Target sequence: MFRPAFSLTVGNARAVLVAGLDAIARGQTDIDLSGLATVDSAAVATMVSWQRAARSAGKTLTFTGVAPNLHSLIELYGAADLLQVDAHHGHHRAELAGHPQH

Starting nanobody sequence: QVQLVESGGGLVQAGDSLRLACAASGITSDIFFMGWFRQAPGKEREYIARILWGAGITYYADSVKGRYTISRDNAKNTAYLQMNSLKPEDTANYYCAAKNTDNFSPSPDSYDYWGQGTQVTVSS

The target was a STAS domain-containing protein from Noviherbaspirillum, possibly just one domain of it. The site lay near its N-terminus, spanning loop residues Met1, Phe2, Arg3, Phe6, Gly11 and Asn12 and helical residues Arg14, Ala15, Val16, Val18, Ala19, Asp22 and Arg26. Numbering runs sequentially along each chain, without an antibody scheme.

Every structure and binding outcome here was computed, and none was measured. Each variant was made from, and compared with, the best design so far, called the template. The first template was the starting nanobody, which had no reliably modelled pose.

## Variant 1: Phe32Met and Ile57Phe

With Phe32Met in CDR1 and Ile57Phe in CDR2, predicted binding was judged worse than the template's. The pair removed an aromatic ring from one loop and added one to another. Neither design docked convincingly, so no contact explained the loss.

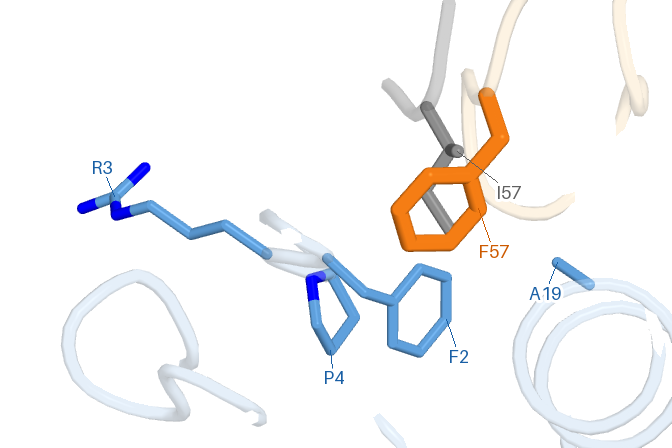
Ile57Phe near target Phe2, Arg3, Pro4 and Ala19, with the old side chain gray, the new one orange and target residues blue. Each close-up shows one of several predicted models, with close polar atoms joined by dashes; the text follows the consensus of the predictions, so the two can differ.

## Variant 2: Leu52Lys and Ile57Leu

For Leu52Lys with Ile57Leu, both in CDR2, predicted affinity was lower than the template's. Lysine put a charge in place of a hydrophobic side chain, but the pose remained uncertain and neither substitution could be singled out.

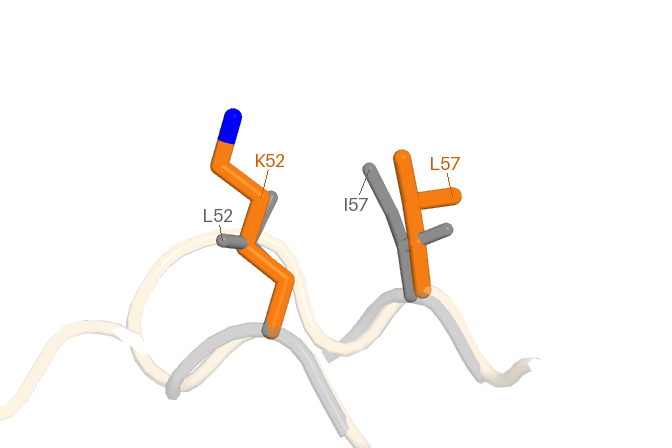
Leu52Lys and Ile57Leu, with the old binder laid onto the new pose and no target residue close enough to draw.

## Variant 3: Ile57Leu

With Ile57Leu alone, the modelled complex was likely looser than the template's. Leucine matches isoleucine in size but branches farther from the backbone. Without a dependable pose, the cost of that change went unexplained.

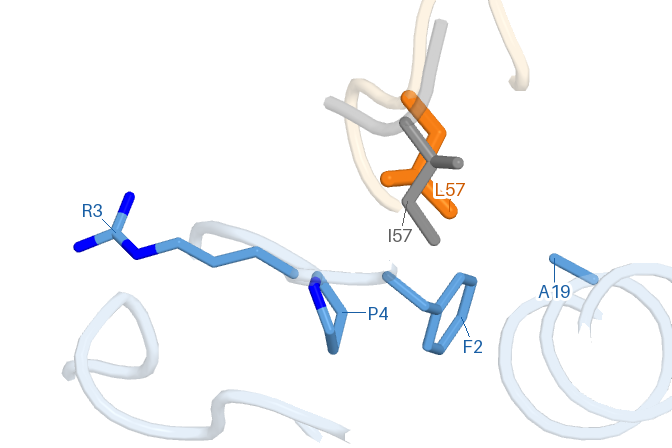
Ile57Leu near target Phe2, Arg3, Pro4 and Ala19.

## Variant 4: Ser29Asp and Gly54Val

Ser29Asp in CDR1 with Gly54Val in CDR2 loosened the predicted hold on the target. Aspartate added a negative charge, and valine restricted a flexible backbone position. Again there was no clear interface to interpret.

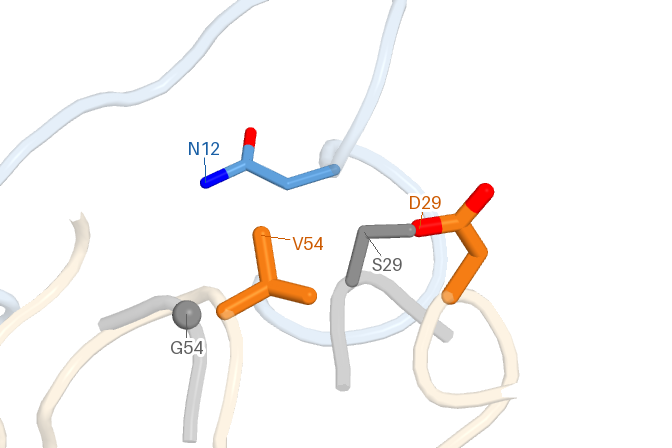
Ser29Asp and Gly54Val, with target Asn12.

## Variant 5: Ala55Glu and Gly56Tyr

The outcome of Ala55Glu with Gly56Tyr was a predicted loss of binding. Two small CDR2 residues became much bulkier, one of them charged, and the nanobody still found no settled position. The starting design remained the template.

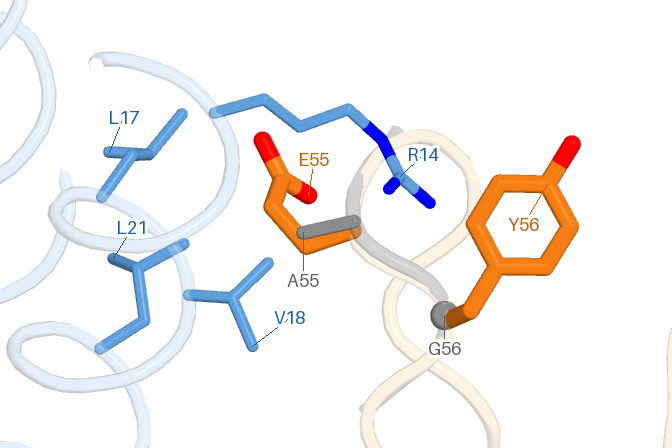
Ala55Glu and Gly56Tyr near target Arg14, Leu17, Val18 and Leu21, with the old binder laid onto the new pose.

## Variant 6: Gly54Asn

For Gly54Asn, the predicted change in binding was an increase. A well-defined pose appeared, with Asn54 making backbone hydrogen bonds to target Ser7 and Asn12, including one between the two main chains at Ser7. These bonds plausibly anchored CDR2 against the target's loop. This variant became the template.

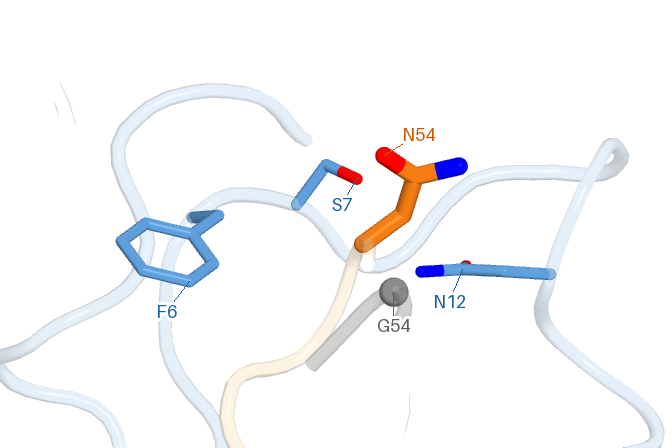
Gly54Asn beside target Phe6, Ser7 and Asn12.

## Variant 7: Leu52Glu and Tyr59Phe

Scored against the new template, Leu52Glu with Tyr59Phe was predicted to bind far worse. Binder Leu52 had rested on target Ala15, while binder Tyr59 only grazed target Ala19. The variant lost its defined pose. A carboxylate against a nonpolar helix face was a likely cause, although the missing tyrosine hydroxyl could also have mattered.

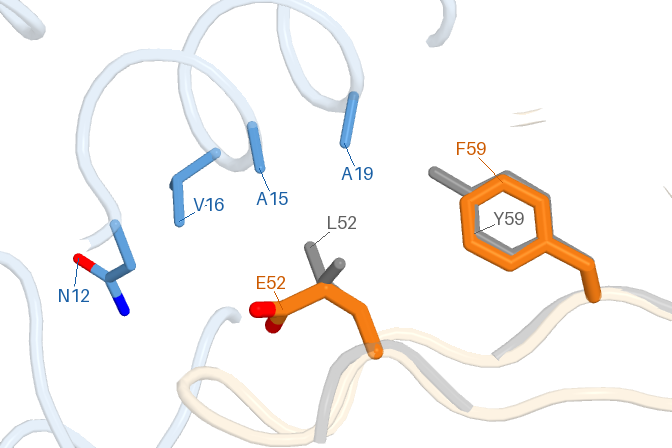
Leu52Glu and Tyr59Phe near target Asn12, Ala15, Val16 and Ala19, with the variant laid onto the earlier pose.

## Variant 8: Phe104Tyr

With Phe104Tyr in CDR3, predicted affinity was far lower than the template's. The phenylalanine had lain against target Ala15 and Val18, and adding one hydroxyl left no reliable pose. This suggested a snug, nonpolar spot with no room or hydrogen-bond partner for the extra group.

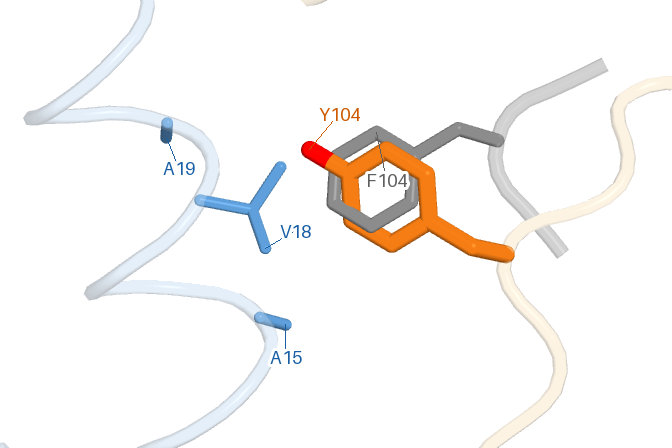
Phe104Tyr beside target Ala15, Val18 and Ala19.

## Variant 9: Leu52Ile and Asp102Glu

The modelled complex bearing Leu52Ile and Asp102Glu was likely tighter than the template's. Binder position 52 moved its packing from target Ala15 to Ala19. In CDR3, Glu102 kept the aspartate's salt bridge to target Arg14 and, being one methylene longer, also reached target Val18. Binder Phe32 gained contact with target Val18, and binder Phe104 with target Asp22. Broader coverage of the helix probably helped, though the two contributions could not be separated. Both substitutions were carried forward.

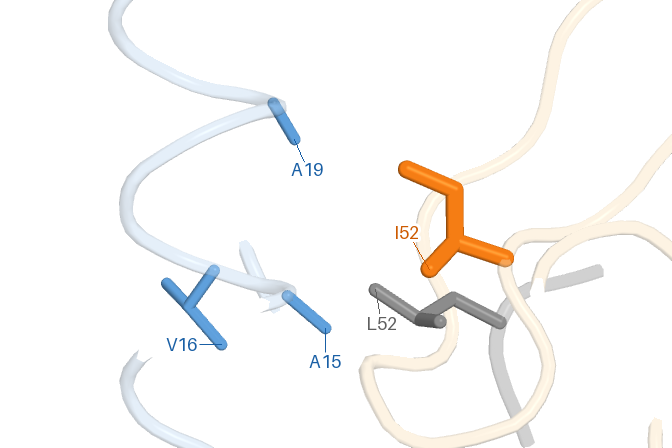
Leu52Ile beside target Ala15, Val16 and Ala19.

## Variant 10: Glu102Val

Judged against the template, Glu102Val had a far looser predicted hold. Valine still touched target Val18 but could not form the salt bridge to target Arg14. This single substitution pointed to the charge pair as the main value of position 102.

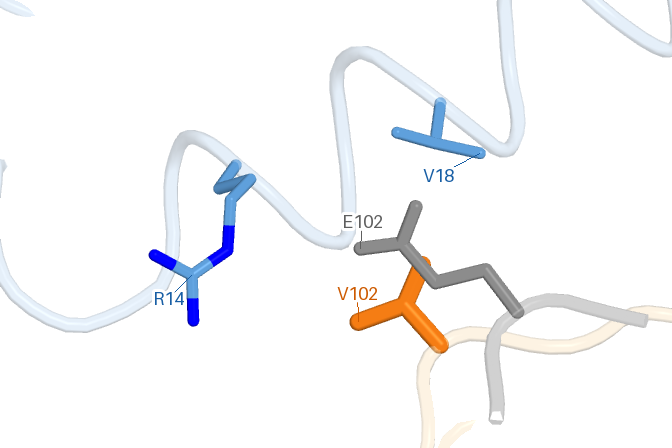
Glu102Val beside target Arg14 and Val18.

## Variant 11: Phe32Leu

The outcome of Phe32Leu was a predicted loss of binding. The ring had covered target Ala15 and Val18, whereas leucine sat against target Asn12 in a shifted pose. Binder Ile52 slid from Ala19 back to Ala15, and binder Asn54 recovered bonds to target Ser7 that the template lacked. Meanwhile, binder Glu102 lost target Val18 and binder Phe104 lost target Asp22. The ring apparently helped keep the nanobody seated along the helix.

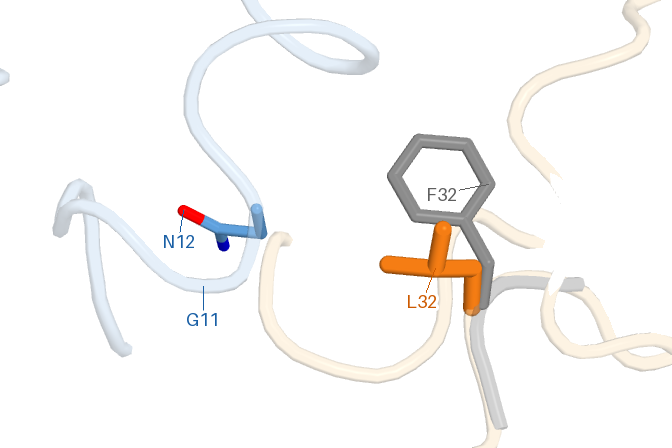
Phe32Leu near target Gly11 and Asn12, with the old binder laid onto the new pose.

## Variant 12: Asn54Lys and Gly56His

For Asn54Lys with Gly56His, predicted binding increased. Binder Asn54 had made a backbone hydrogen bond to target Asn12, while lysine merely brushed target Gly11, Asn12 and Ala15. Binder Gly56 had scarcely reached target Phe6, but histidine packed against it. That ring contact was the more obvious explanation, although it was not tested alone. The pair entered the template.

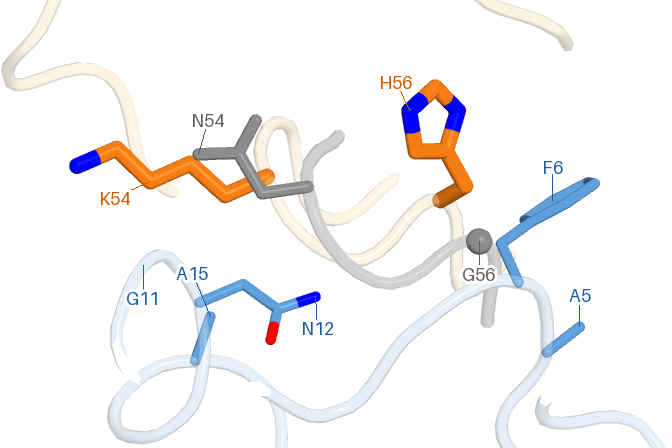
Asn54Lys and Gly56His among target Ala5, Phe6, Gly11, Asn12 and Ala15.

## Variant 13: Lys54Val and Phe104Leu

With Lys54Val and Phe104Leu, predicted binding was judged far worse, and the pose became uncertain. Binder Lys54 had made only light contacts, whereas binder Phe104 had spanned target Val18, Ala19 and Asp22. The smaller leucine may have left that surface poorly covered, but valine could also have strained CDR2.

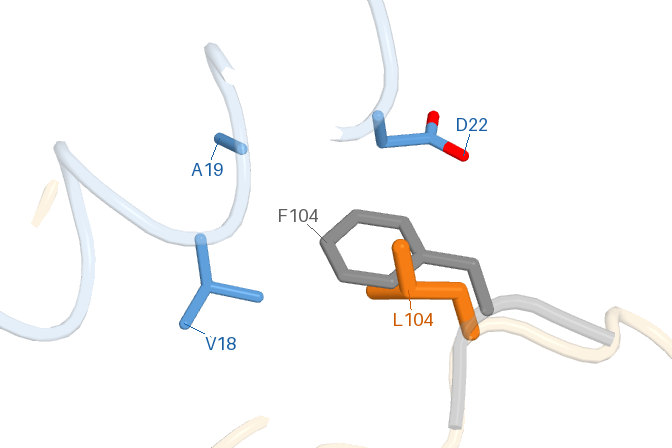
Phe104Leu beside target Val18, Ala19 and Asp22.

## Variant 14: Met34Leu, Ile57Trp and Asn103Asp

For Met34Leu, Ile57Trp and Asn103Asp together, predicted affinity was higher than the template's. Binder positions 34 (CDR1) and 103 (CDR3) had no persistent target contact before or after. Binder Ile57 had packed only on target Phe2, while the broad tryptophan ring also reached target Arg3 and Ala19, bridging loop and helix.

Binder Ile52 and Ala55 gained contact with target Ala15, and binder Tyr59 formed a hydrogen bond to target Asp22. In exchange, binder Glu102 lost target Val18 and binder Phe104 lost target Ala19. Tryptophan was a plausible source of the gain, but indirect effects of the other substitutions could not be excluded. All three were kept.

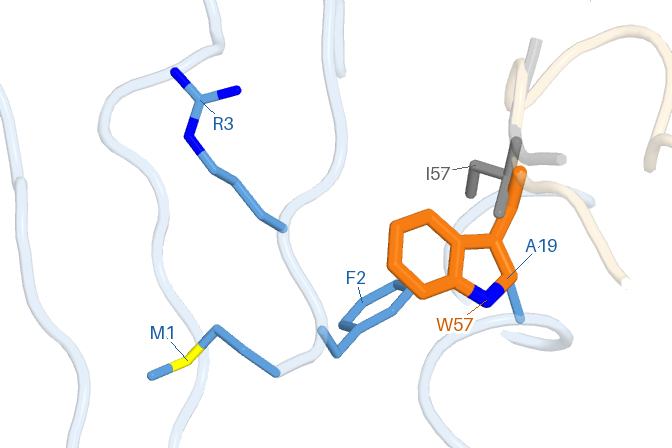
Ile57Trp beside target Met1, Phe2, Arg3 and Ala19.

## Variant 15: Phe32Tyr and Phe104Leu

The modelled complex bearing Phe32Tyr and Phe104Leu was likely far looser than the template's. Binder Phe32 had contacted target Ala15 and Val18, and binder Phe104 target Val18 and Asp22. With both rings around Val18 altered, no dependable pose remained. Either the added hydroxyl or the lost ring could have been responsible.

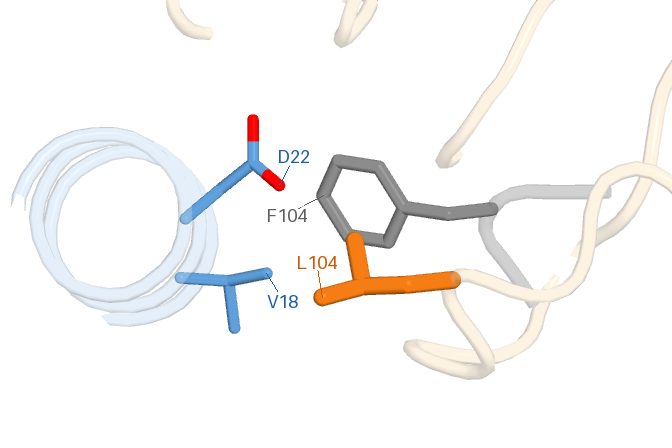
Phe104Leu beside target Val18 and Asp22.

## Variant 16: Ile52Leu and Tyr59Val

Ile52Leu with Tyr59Val greatly loosened the predicted hold and left the pose unresolved. Binder Ile52 had covered target Ala15 and Ala19, while binder Tyr59 both packed against and hydrogen-bonded to target Asp22. Valine lacked the reach and hydroxyl for that role. Leu52 had been compatible with an earlier pose, making the loss of tyrosine the likelier cause, though this was not isolated.

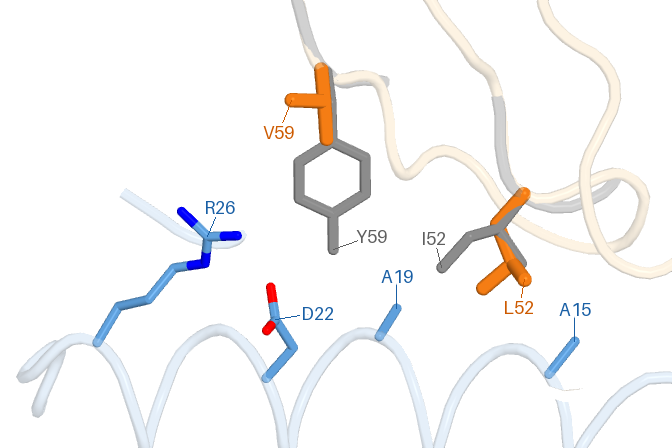
Ile52Leu and Tyr59Val near target Ala15, Ala19, Asp22 and Arg26, with the variant laid onto the earlier pose.

## The best design and what the target favored

Variant 14 was the best overall, with a confidently modelled interface and far better predicted binding than the start. It carried Met34Leu, Leu52Ile, Gly54Lys, Gly56His, Ile57Trp, Asp102Glu and Asn103Asp.

Final sequence: QVQLVESGGGLVQAGDSLRLACAASGITSDIFFLGWFRQAPGKEREYIARIIWKAHWTYYADSVKGRYTISRDNAKNTAYLQMNSLKPEDTANYYCAAKNTEDFSPSPDSYDYWGQGTQVTVSS

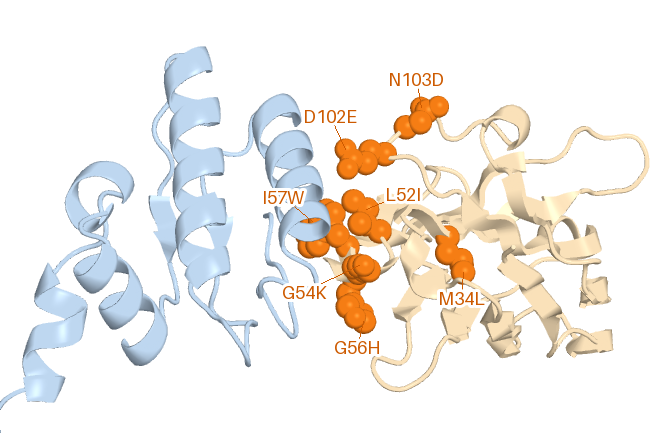
The final complex, with the target pale blue, the binder pale orange and side chains that differ from the start as orange spheres.

The predictions favored nonpolar cover for the target's helix face from Ala15 to Ala19, supplied by phenylalanines at binder positions 32 and 104, isoleucine at 52 and alanine at 55. Polar partners flanked this patch: an acid at binder position 102 for target Arg14, and tyrosine at 59 for target Asp22. Along the target's loop, the favored designs placed histidine at 56 against Phe6 and tryptophan at 57 against Phe2 and Arg3. Binder position 54 accepted asparagine or lysine, and in the final model Lys54 made a backbone hydrogen bond to target Asn12. Binder Arg50 sat near the like-charged target Arg26, a possible liability that was never tested.

The clearest changes to avoid, each predicted to weaken binding on its own, were removing the acid at binder position 102, adding a hydroxyl to Phe104 and shrinking Phe32 to leucine. A charge at 52, valine at 54, leucine at 104 and replacement of Tyr59 also appeared only in disfavored variants, though always alongside another substitution.